# Mutational analysis of an antibody Fv designed against ribosomal protein eL20

The target is large ribosomal subunit protein eL20 from Methanococcus maripaludis.

Target sequence: MAKIVRIKGEIVGKDEPMVFTKEYNVLKENDALETMYSEIGSKHAVKRANIKVVEISEISVEEIQSPILKKTLEMN

Starting Fv, numbered sequentially along each chain: VH: QVQLVQSGAEVKKPGASVKVSCKAFGYNFLRYAIHWVRQAPGQGLEWVGWIFGLNGDTRYAQKFQGRVTMTRDTSISTAYMELSRLRSDDTAVYYCARYLPSLVLVLASWGQGTMVTVSS VL: DIQMTQSPSSVSASVGDRVTIACQASQYINNELNWYQQRPGKAPQLLIYKASTLQSGVPSRFSGSGSGTDFTLTINSLQPEDFATYYCQQGLTFPLTFGGGTKLEIK

Structure prediction before any mutation:
């Protein structure tokens, strides 16, 4: 059964450090982590070592904050 | 209920190092970061940094960069903060704290504090 | 870094009084402002987060307001246990930064 995983963290090592929140519909928690590292690494041109994780949690559908993920789940 | 229990008071000479521990109870240590905050006698609160339980990721306040090292032992749900090259103005109570779930910058659960005294 | 300025640095008041404490951020922080209470010899305790949300177990005589850069903590009908030091803290970004504190003393 798929689960919603929320990852909160910080991108460091750039002039403008960023706090981020990412939410993923995945089968396994590690899939969310690997997707997050790939997505942020590509989009922000940062190495994995500069993507710092602060919290990992499994959340309910009601707790989702990502508008895109909400829309995706509603379409299914 | 979240509970954070810290190691006892330390007295150190200038130039030494101190390592403070923070044992976590009542939650999955791997899922949360632990913050460290200090308070010099009669003074306000100063953030030192955080460490994430699962992978050991850290973030240090710039003031402490190069002197602070945070580690953890996941087998005993314990975070550590080590401060080196101590000087008298490092005398403070050092707190560990965990944030509200999802609100990583909101410090809800605090350890009892560890007094570190640096005197010549 | 976001600097937090609290005023006053101390206030004397009597049981039953209403007290307000101000906090100002050096830049826009939306509603990302937390308040802590610290009783003498104790660790700080979370009182209010997100400017106006009371933490579980906090009496309703405490309230928070404000947004942007200017925030206020209000204590209605002071009780003996309310004599403590209060800190604001911006929760928008790292590093966490705190106000200098406001000591509330018995008149």
């Amino acid at each position: 059964m798929a689960k919603i995983v929320r990852i909160k963290g910080e991108i460091v090592g750039k002039d403008e450090p960023m706090v981020f929140t990412k939410e993923y519909n995945v089968l396994k928690e590690n899939d969310a982590l690997e997707t997050m590292y790939s997505e942020i690494g590509s989009k922000h041109a940062v190495k994995r070592a500069n993507i710092k994780v602060v919290e990992i949690s499994e959340i309910s559908v009601e707790e989702i904050q990502s508008p895109i993920l909400k829309k995706t789940l509603e379409m299914n | 209920q979240v509970q954070l229990v810290q190691s006892g008071a330390e007295v150190k000479k200038p130039g030494a190092s101190v390592k403070v521990s923070c044992k976590a109870f009542g939650y999955n240590f791997l899922r949360y970061a632990i913050h460290w905050v200090r308070q010099a006698p009669g003074q306000g609160l100063e953030w030192v940094g955080w460490i994430f339980g699962l992978n050991g990721d850290t973030r240090y306040a710039q003031k402490f960069q190069g002197r602070v090292t945070m580690t953890r032992d996941t087998s005993i749900s314990t975070a550590y903060m080590e401060l080196s090259r101590l000087r008298s103005d490092d005398t403070a109570v050092y707190y560990c704290a965990r944030y509200l779930p999802s609100l990583v910058l909101v410090l809800a659960s605090w350890g009892q504090g560890t007094m570190v005294t640096v005197s010549s | 870094d976001i600097q937090m300025t609290q005023s006053p640095s101390s206030v004397s008041a009597s049981v039953g009084d209403r007290v307000t404490i101000a906090c100002q951020a050096s830049q826009y922080i939306n509603n990302e402002l937390n308040w802590y209470q610290q009783r003498p010899g104790k660790a700080p305790q979370l009182l209010i987060y997100k400017a106006s949300t009371l933490q579980s177990g906090v009496p309703s005589r405490f309230s928070g307001s404000g947004s942007g850069t200017d925030f206020t903590l209000t204590i209605n009908s002071l009780q003996p246990e309310d004599f403590a030091t209060y800190y604001c803290q911006q929760g928008l970004t790292f590093p966490l930064t705190f106000g200098g504190g406001t000591k509330l003393e018995i008149k």

All structures and binding changes here are computational predictions, not laboratory measurements.

## 1. Heavy-chain Asn55 and light-chain Phe94

The first variant mutates heavy-chain asparagine 55 to isoleucine and light-chain phenylalanine 94 to tyrosine. Asn55 grazes target Tyr37 and Val53, while Phe94 rests against target Glu10 and Val19.

The pair is predicted to be neutral and is not kept. Ile55 lies against target Leu33 and Val53, Tyr94 only brushes target Glu10, and nearby contacts shift. Gains and losses may cancel.

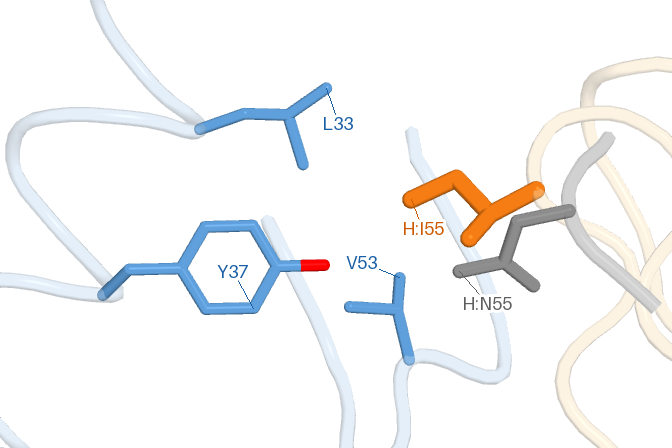
Heavy-chain asparagine 55 (gray) to isoleucine (orange), with target Leu33, Tyr37 and Val53 in blue. Dashes in these pictures mark polar contacts in a single prediction; some don't hold up in repeat predictions, and the text doesn't count them.

## 2. Heavy-chain Pro101

Heavy-chain proline 101 to lysine replaces a residue in marginal contact with target Glu55. Predicted binding is essentially unchanged, and proline stays. The lysine skims target Glu55, Ser57, Glu58 and Glu63 without forming a salt bridge, which may explain why its complementary charge adds nothing.

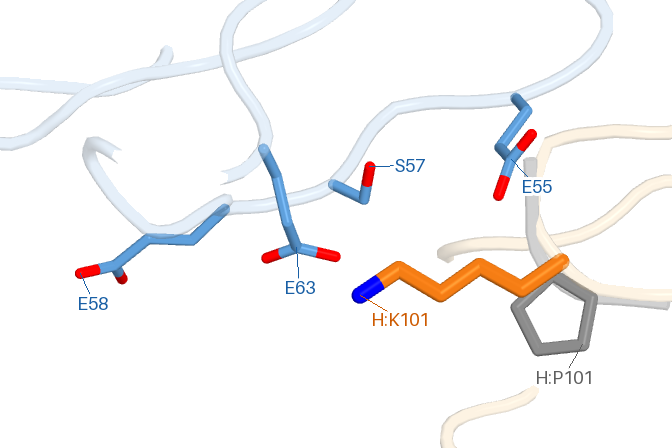
Heavy-chain proline 101 to lysine, with target Glu55, Ser57, Glu58 and Glu63.

## 3. Heavy-chain Asp57

Heavy-chain aspartate 57, which lies against target Lys52 and hydrogen-bonds to the Val53 backbone, is mutated to glutamine. The change is predicted to be neutral and is dropped. Glutamine keeps both contacts and adds a bond to the target Ile51 backbone, perhaps offset by lost packing at heavy-chain Trp50 and Arg59.

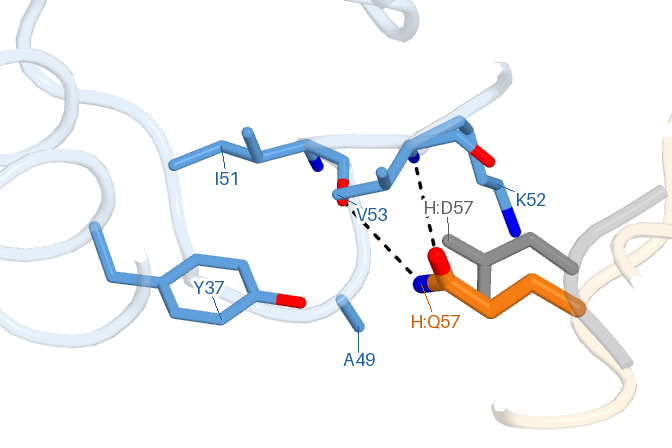
Heavy-chain aspartate 57 to glutamine, with target residues including Ile51, Lys52 and Val53.

## 4. Heavy-chain Ala33

Heavy-chain alanine 33 to leucine enlarges a residue that sits against target Val54 and shares a backbone hydrogen bond with it. This variant is a far poorer predicted binder and cannot be placed reliably on the target. The closely paired backbones probably leave no room for leucine.

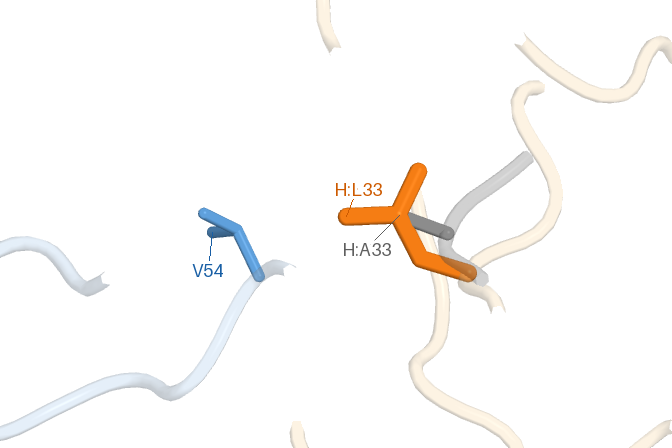
Heavy-chain alanine 33 to leucine, with target Val54.

## 5. Heavy-chain Asp57

Heavy-chain aspartate 57 to serine shortens the side chain that meets target Lys52 and the Val53 backbone. The predicted effect is neutral, and aspartate remains. Serine loses the hydrogen bond and hardly reaches Lys52, suggesting that neither the bond nor the negative charge is essential.

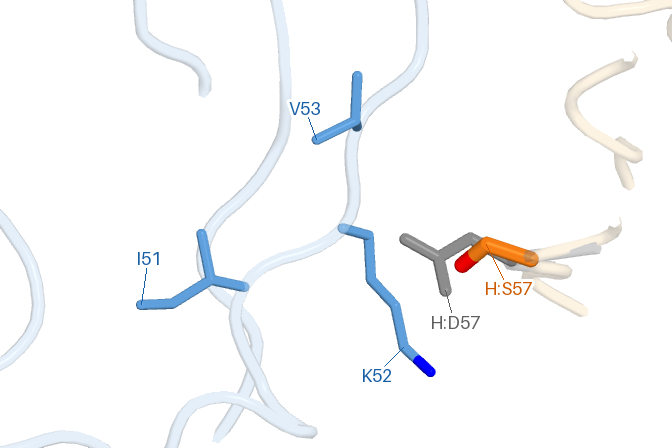
Heavy-chain aspartate 57 to serine, with target Ile51, Lys52 and Val53.

## 6. Light-chain Phe94

Light-chain phenylalanine 94 to arginine replaces the ring lying on target Glu10 and Val19. The mutation is predicted to be strongly deleterious, leaving the binding mode uncertain. Although arginine could in principle pair with Glu10, its charge may be poorly accommodated beside the nonpolar valine.

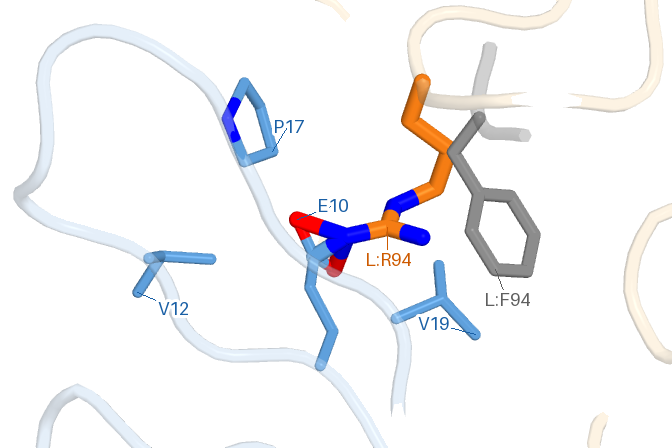
Light-chain phenylalanine 94 to arginine, with target Glu10, Val12, Pro17 and Val19.

## 7. Heavy-chain Trp50 and Phe52

This variant combines heavy-chain tryptophan 50 to tyrosine with phenylalanine 52 to methionine. Trp50 covers target Lys52 through Val54, and Phe52 covers target Val53 through Ile56.

The result is a much poorer predicted binder with no dependable docked structure. Altering both rings may remove too much packing along this target strand, but this variant cannot separate their effects.

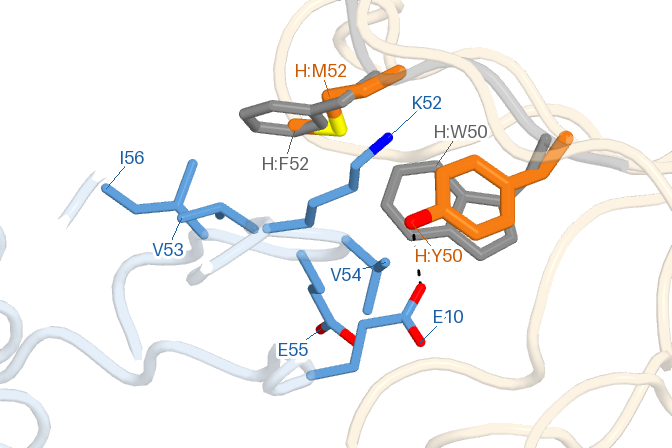
Heavy-chain tryptophan 50 to tyrosine and phenylalanine 52 to methionine, with target Glu10 and Lys52 through Ile56.

## 8. Heavy-chain Phe52

Heavy-chain phenylalanine 52 to leucine changes only the ring spanning target Val53 through Ile56. It is predicted to be severely deleterious, and no trustworthy complex emerges. Leucine is also hydrophobic, so its shorter, branched shape is the likely problem.

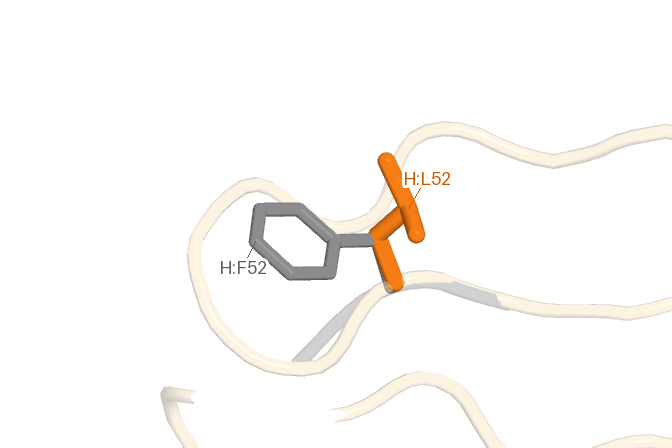
Heavy-chain phenylalanine 52 to leucine, with the earlier binder superimposed on the new pose.

## 9. Heavy-chain Val104

Heavy-chain valine 104, nestled against target Lys8, Val54 and Glu55, is mutated to glutamine. A far poorer predicted binder results, with its position on the target unresolved. A longer, polar side chain probably fits badly against Val54 and the carbon stems of the charged residues.

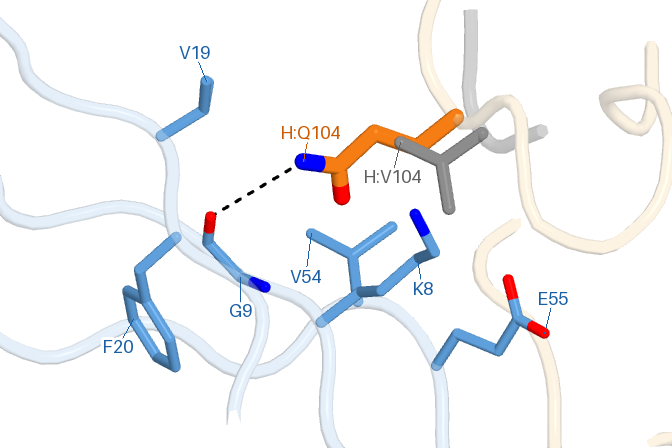
Heavy-chain valine 104 to glutamine, with target residues including Lys8, Val54 and Glu55.

## 10. Heavy-chain Ala33 and Trp50

Heavy-chain alanine 33 to glutamate accompanies tryptophan 50 to arginine. Both original residues touch target Val54, and Trp50 also meets target Lys52 and Val53. Together the mutations are predicted to be highly deleterious, yielding no reliable interface. Burying charges around Val54 is a plausible cause, though neither mutation is isolated.

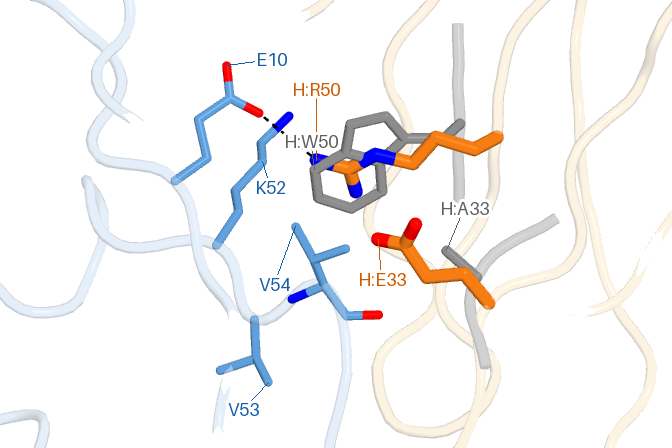
Heavy-chain alanine 33 to glutamate and tryptophan 50 to arginine, with target Glu10 and Lys52 through Val54.

## 11. Heavy-chain Leu30 and Trp50

Still on the starting design, heavy-chain leucine 30 to threonine is paired with tryptophan 50 to tyrosine. Leu30 has no consistent target contact, whereas Trp50 lies along target Lys52 through Val54.

This variant is a far better predicted binder and becomes the best design so far. Tyr50 hydrogen-bonds to target Glu10 and rests against both Glu10 and Val54, while heavy-chain Tyr99 gains a hydrogen bond to target Glu55. Thr30 stays out of the interface, so the new hydroxyl of Tyr50 is the likelier explanation, but the gain belongs to the pair.

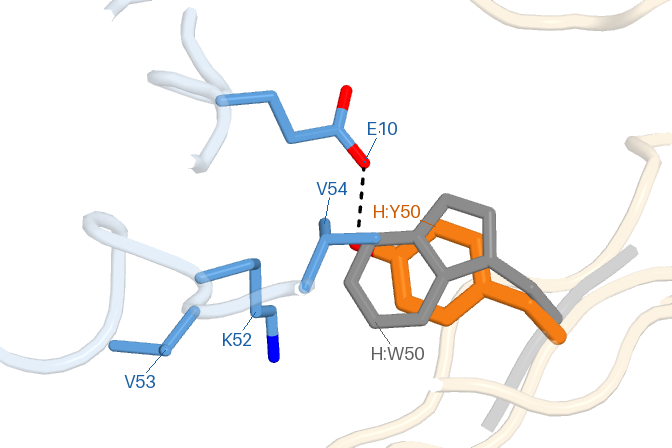
Heavy-chain tryptophan 50 to tyrosine, with target Glu10 and Lys52 through Val54.

## 12. Heavy-chain Phe52

With heavy-chain Thr30 and Tyr50 carried forward, phenylalanine 52 to methionine removes the ring over target Val53 through Ile56. The mutation is predicted to be strongly deleterious, and the docking becomes uncertain. In this background, the interface appears to depend on the rigid aromatic surface.

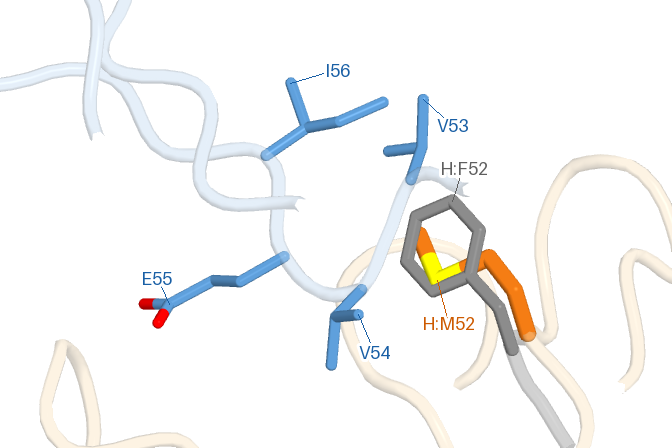
Heavy-chain phenylalanine 52 to methionine, with target Val53 through Ile56.

## 13. Heavy-chain Tyr50

Heavy-chain tyrosine 50 to lysine replaces the residue that bonds to target Glu10 and covers Val54. The variant is a poorer predicted binder than the best design so far. Lysine forms a salt bridge with Glu10, but the ring's packing disappears, as does the bond from heavy-chain Tyr99 to target Glu55. Charge pairing apparently cannot repay these losses.

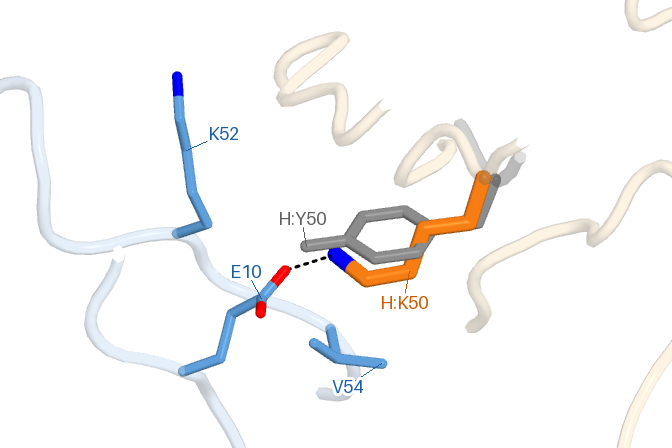
Heavy-chain tyrosine 50 to lysine, with target Glu10, Lys52 and Val54.

## 14. Heavy-chain Leu103 and light-chain Phe94

Heavy-chain leucine 103 to glutamate is combined with light-chain phenylalanine 94 to tyrosine. Leu103 makes no persistent target contact, while Phe94 now touches target Glu10, Val19 and Val54.

The combination is predicted to be severely deleterious and gives no credible pose. Tyr94 is tolerated in variant 1, so the added charge may be responsible, although the different background and partner mutation leave this open.

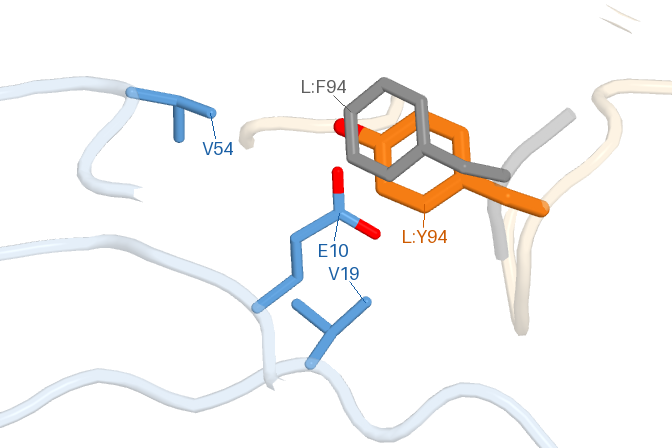
Light-chain phenylalanine 94 to tyrosine, with target Glu10, Val19 and Val54.

## 15. Heavy-chain Tyr32

Heavy-chain tyrosine 32, whose ring leans on target Glu55, is mutated to lysine. The change is predicted to be beneficial and joins the best design so far. Lys32 forms a salt bridge with Glu55, which likely suits the carboxylate better than an aromatic neighbor does.

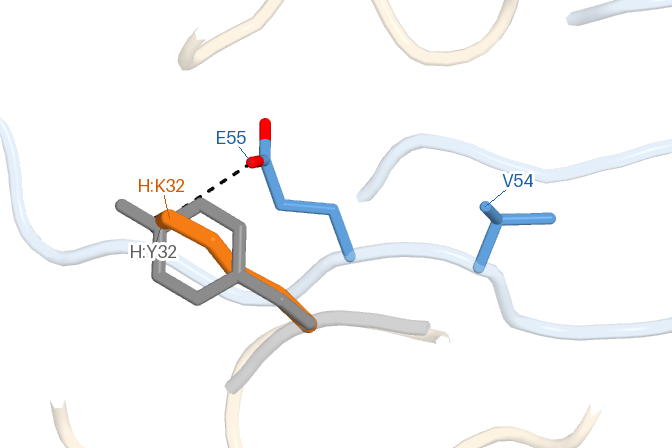
Heavy-chain tyrosine 32 to lysine, with target Val54 and Glu55.

## 16. Heavy-chain Phe52

With heavy-chain Lys32 in place, phenylalanine 52 to methionine again replaces the ring on target Val53 through Ile56. Here it is predicted to be neutral, and phenylalanine is retained.

Met52 covers target Val53 through Glu55, while heavy-chain Leu54 picks up target Ile56. Only Lys32 distinguishes this variant from variant 12, so its salt bridge may steady the interface enough to tolerate a flexible side chain.

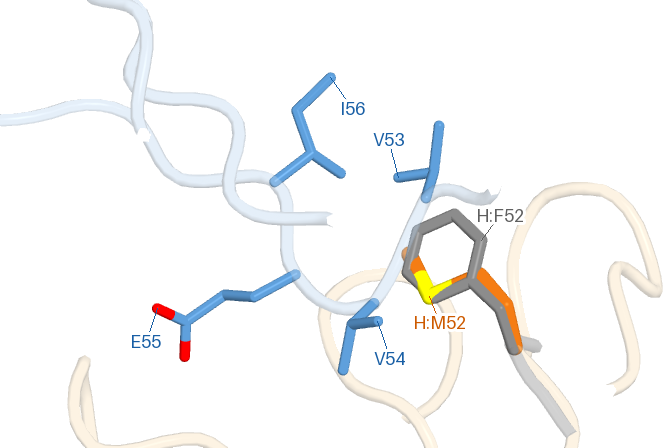
Heavy-chain phenylalanine 52 to methionine, with target Val53 through Ile56.

## 17. Heavy-chain Asn55

Heavy-chain asparagine 55 to tyrosine enlarges a residue that just reaches target Tyr37 and Val53. The variant is a comparable predicted binder and is not adopted. Tyr55 settles against target Leu33 and Ile56, but heavy-chain Asp57 shifts its packing and heavy-chain Tyr99 loses packing with target Val54. Added bulk here seems to trade one contact for another.

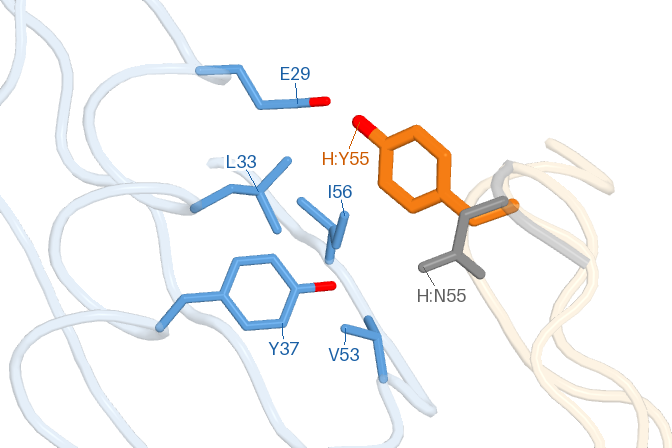
Heavy-chain asparagine 55 to tyrosine, with target residues including Leu33, Tyr37, Val53 and Ile56.

## 18. Heavy-chain Tyr99

Heavy-chain tyrosine 99 to methionine replaces a residue that lies against target Val54 and Glu55, hydrogen-bonding to Glu55 and the Val54 backbone. The mutation is predicted to be deleterious.

Met99 makes no stable target contact. Heavy-chain Asp57 loses its hold on the target and Phe52 loses some packing, while heavy-chain Thr58 bonds to target Lys52 and heavy-chain Leu103 reaches target Thr21 and Gln65. Methionine may push the surrounding loops into a less favorable arrangement.

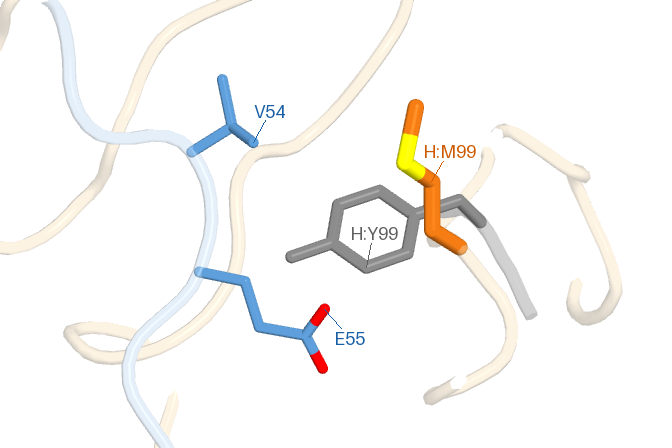
Heavy-chain tyrosine 99 to methionine, with target Val54 and Glu55.

## 19. Heavy-chain Tyr99

Heavy-chain tyrosine 99 to glycine removes the same side chain from target Val54 and Glu55. This variant is a slightly better predicted binder and is kept.

Gly99 has no lasting target contact, but heavy-chain Val104 gains packing against target Glu55 and the other contacts survive. The tyrosine's bonds thus appear dispensable, and glycine may let the loop settle where methionine disturbs it. The contacts explain this small gain only in part.

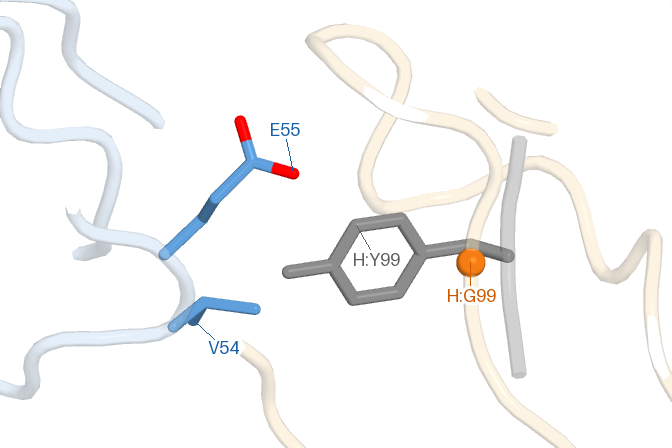
Heavy-chain tyrosine 99 to glycine, with target Val54 and Glu55.

## Final design and target preferences

The best design overall is variant 19, carrying heavy-chain Thr30, Lys32, Tyr50 and Gly99. It is a far better predicted binder than the starting Fv, with a confidently modelled interface.

Final Fv: VH: QVQLVQSGAEVKKPGASVKVSCKAFGYNFTRKAIHWVRQAPGQGLEWVGYIFGLNGDTRYAQKFQGRVTMTRDTSISTAYMELSRLRSDDTAVYYCARGLPSLVLVLASWGQGTMVTVSS VL: DIQMTQSPSSVSASVGDRVTIACQASQYINNELNWYQQRPGKAPQLLIYKASTLQSGVPSRFSGSGSGTDFTLTINSLQPEDFATYYCQQGLTFPLTFGGGTKLEIK

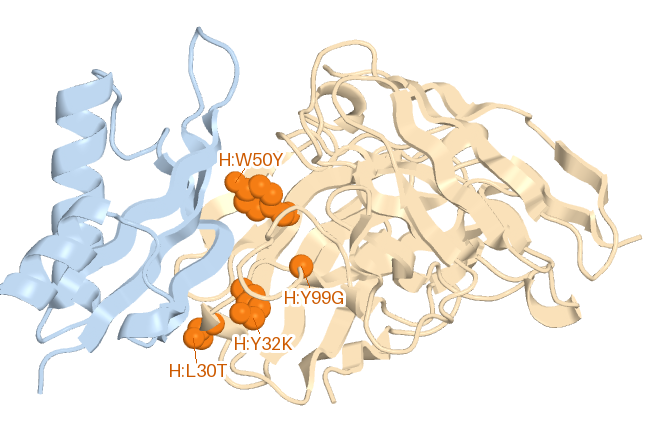
The final complex, with the target pale blue, the binder pale orange and side chains that differ from the start as orange spheres.

The predictions favor a binder that follows the target strand from Lys52 to Ile56, with backbone hydrogen bonds from heavy-chain Arg31 and Ala33. Around target Val54 they favor snug, uncharged side chains: small Ala33, aromatic Phe52 and compact Val104 on the heavy chain, together with light-chain Phe94. Heavy-chain position 50 appears best served by tyrosine, which combines packing with a hydrogen bond to target Glu10.

Around this core, the favored design pairs heavy-chain Arg31, Lys32 and Arg59 with target Glu29, Glu55 and Glu10, respectively, and heavy-chain Ser102 bonds to target Arg6, Lys8 and Glu55. Of these, only position 32 is tested by mutation. Heavy-chain positions 55, 57 and 101 accept the substitutions tried without predicted gain, and position 99 slightly prefers glycine to tyrosine.

The predictions argue against arginine at light-chain position 94 and, on the heavy chain, against bulk at 33, lysine at 50, leucine at 52, methionine at 99 and glutamine at 104. Methionine at heavy-chain position 52 is tolerated only in the variant that also carries Lys32.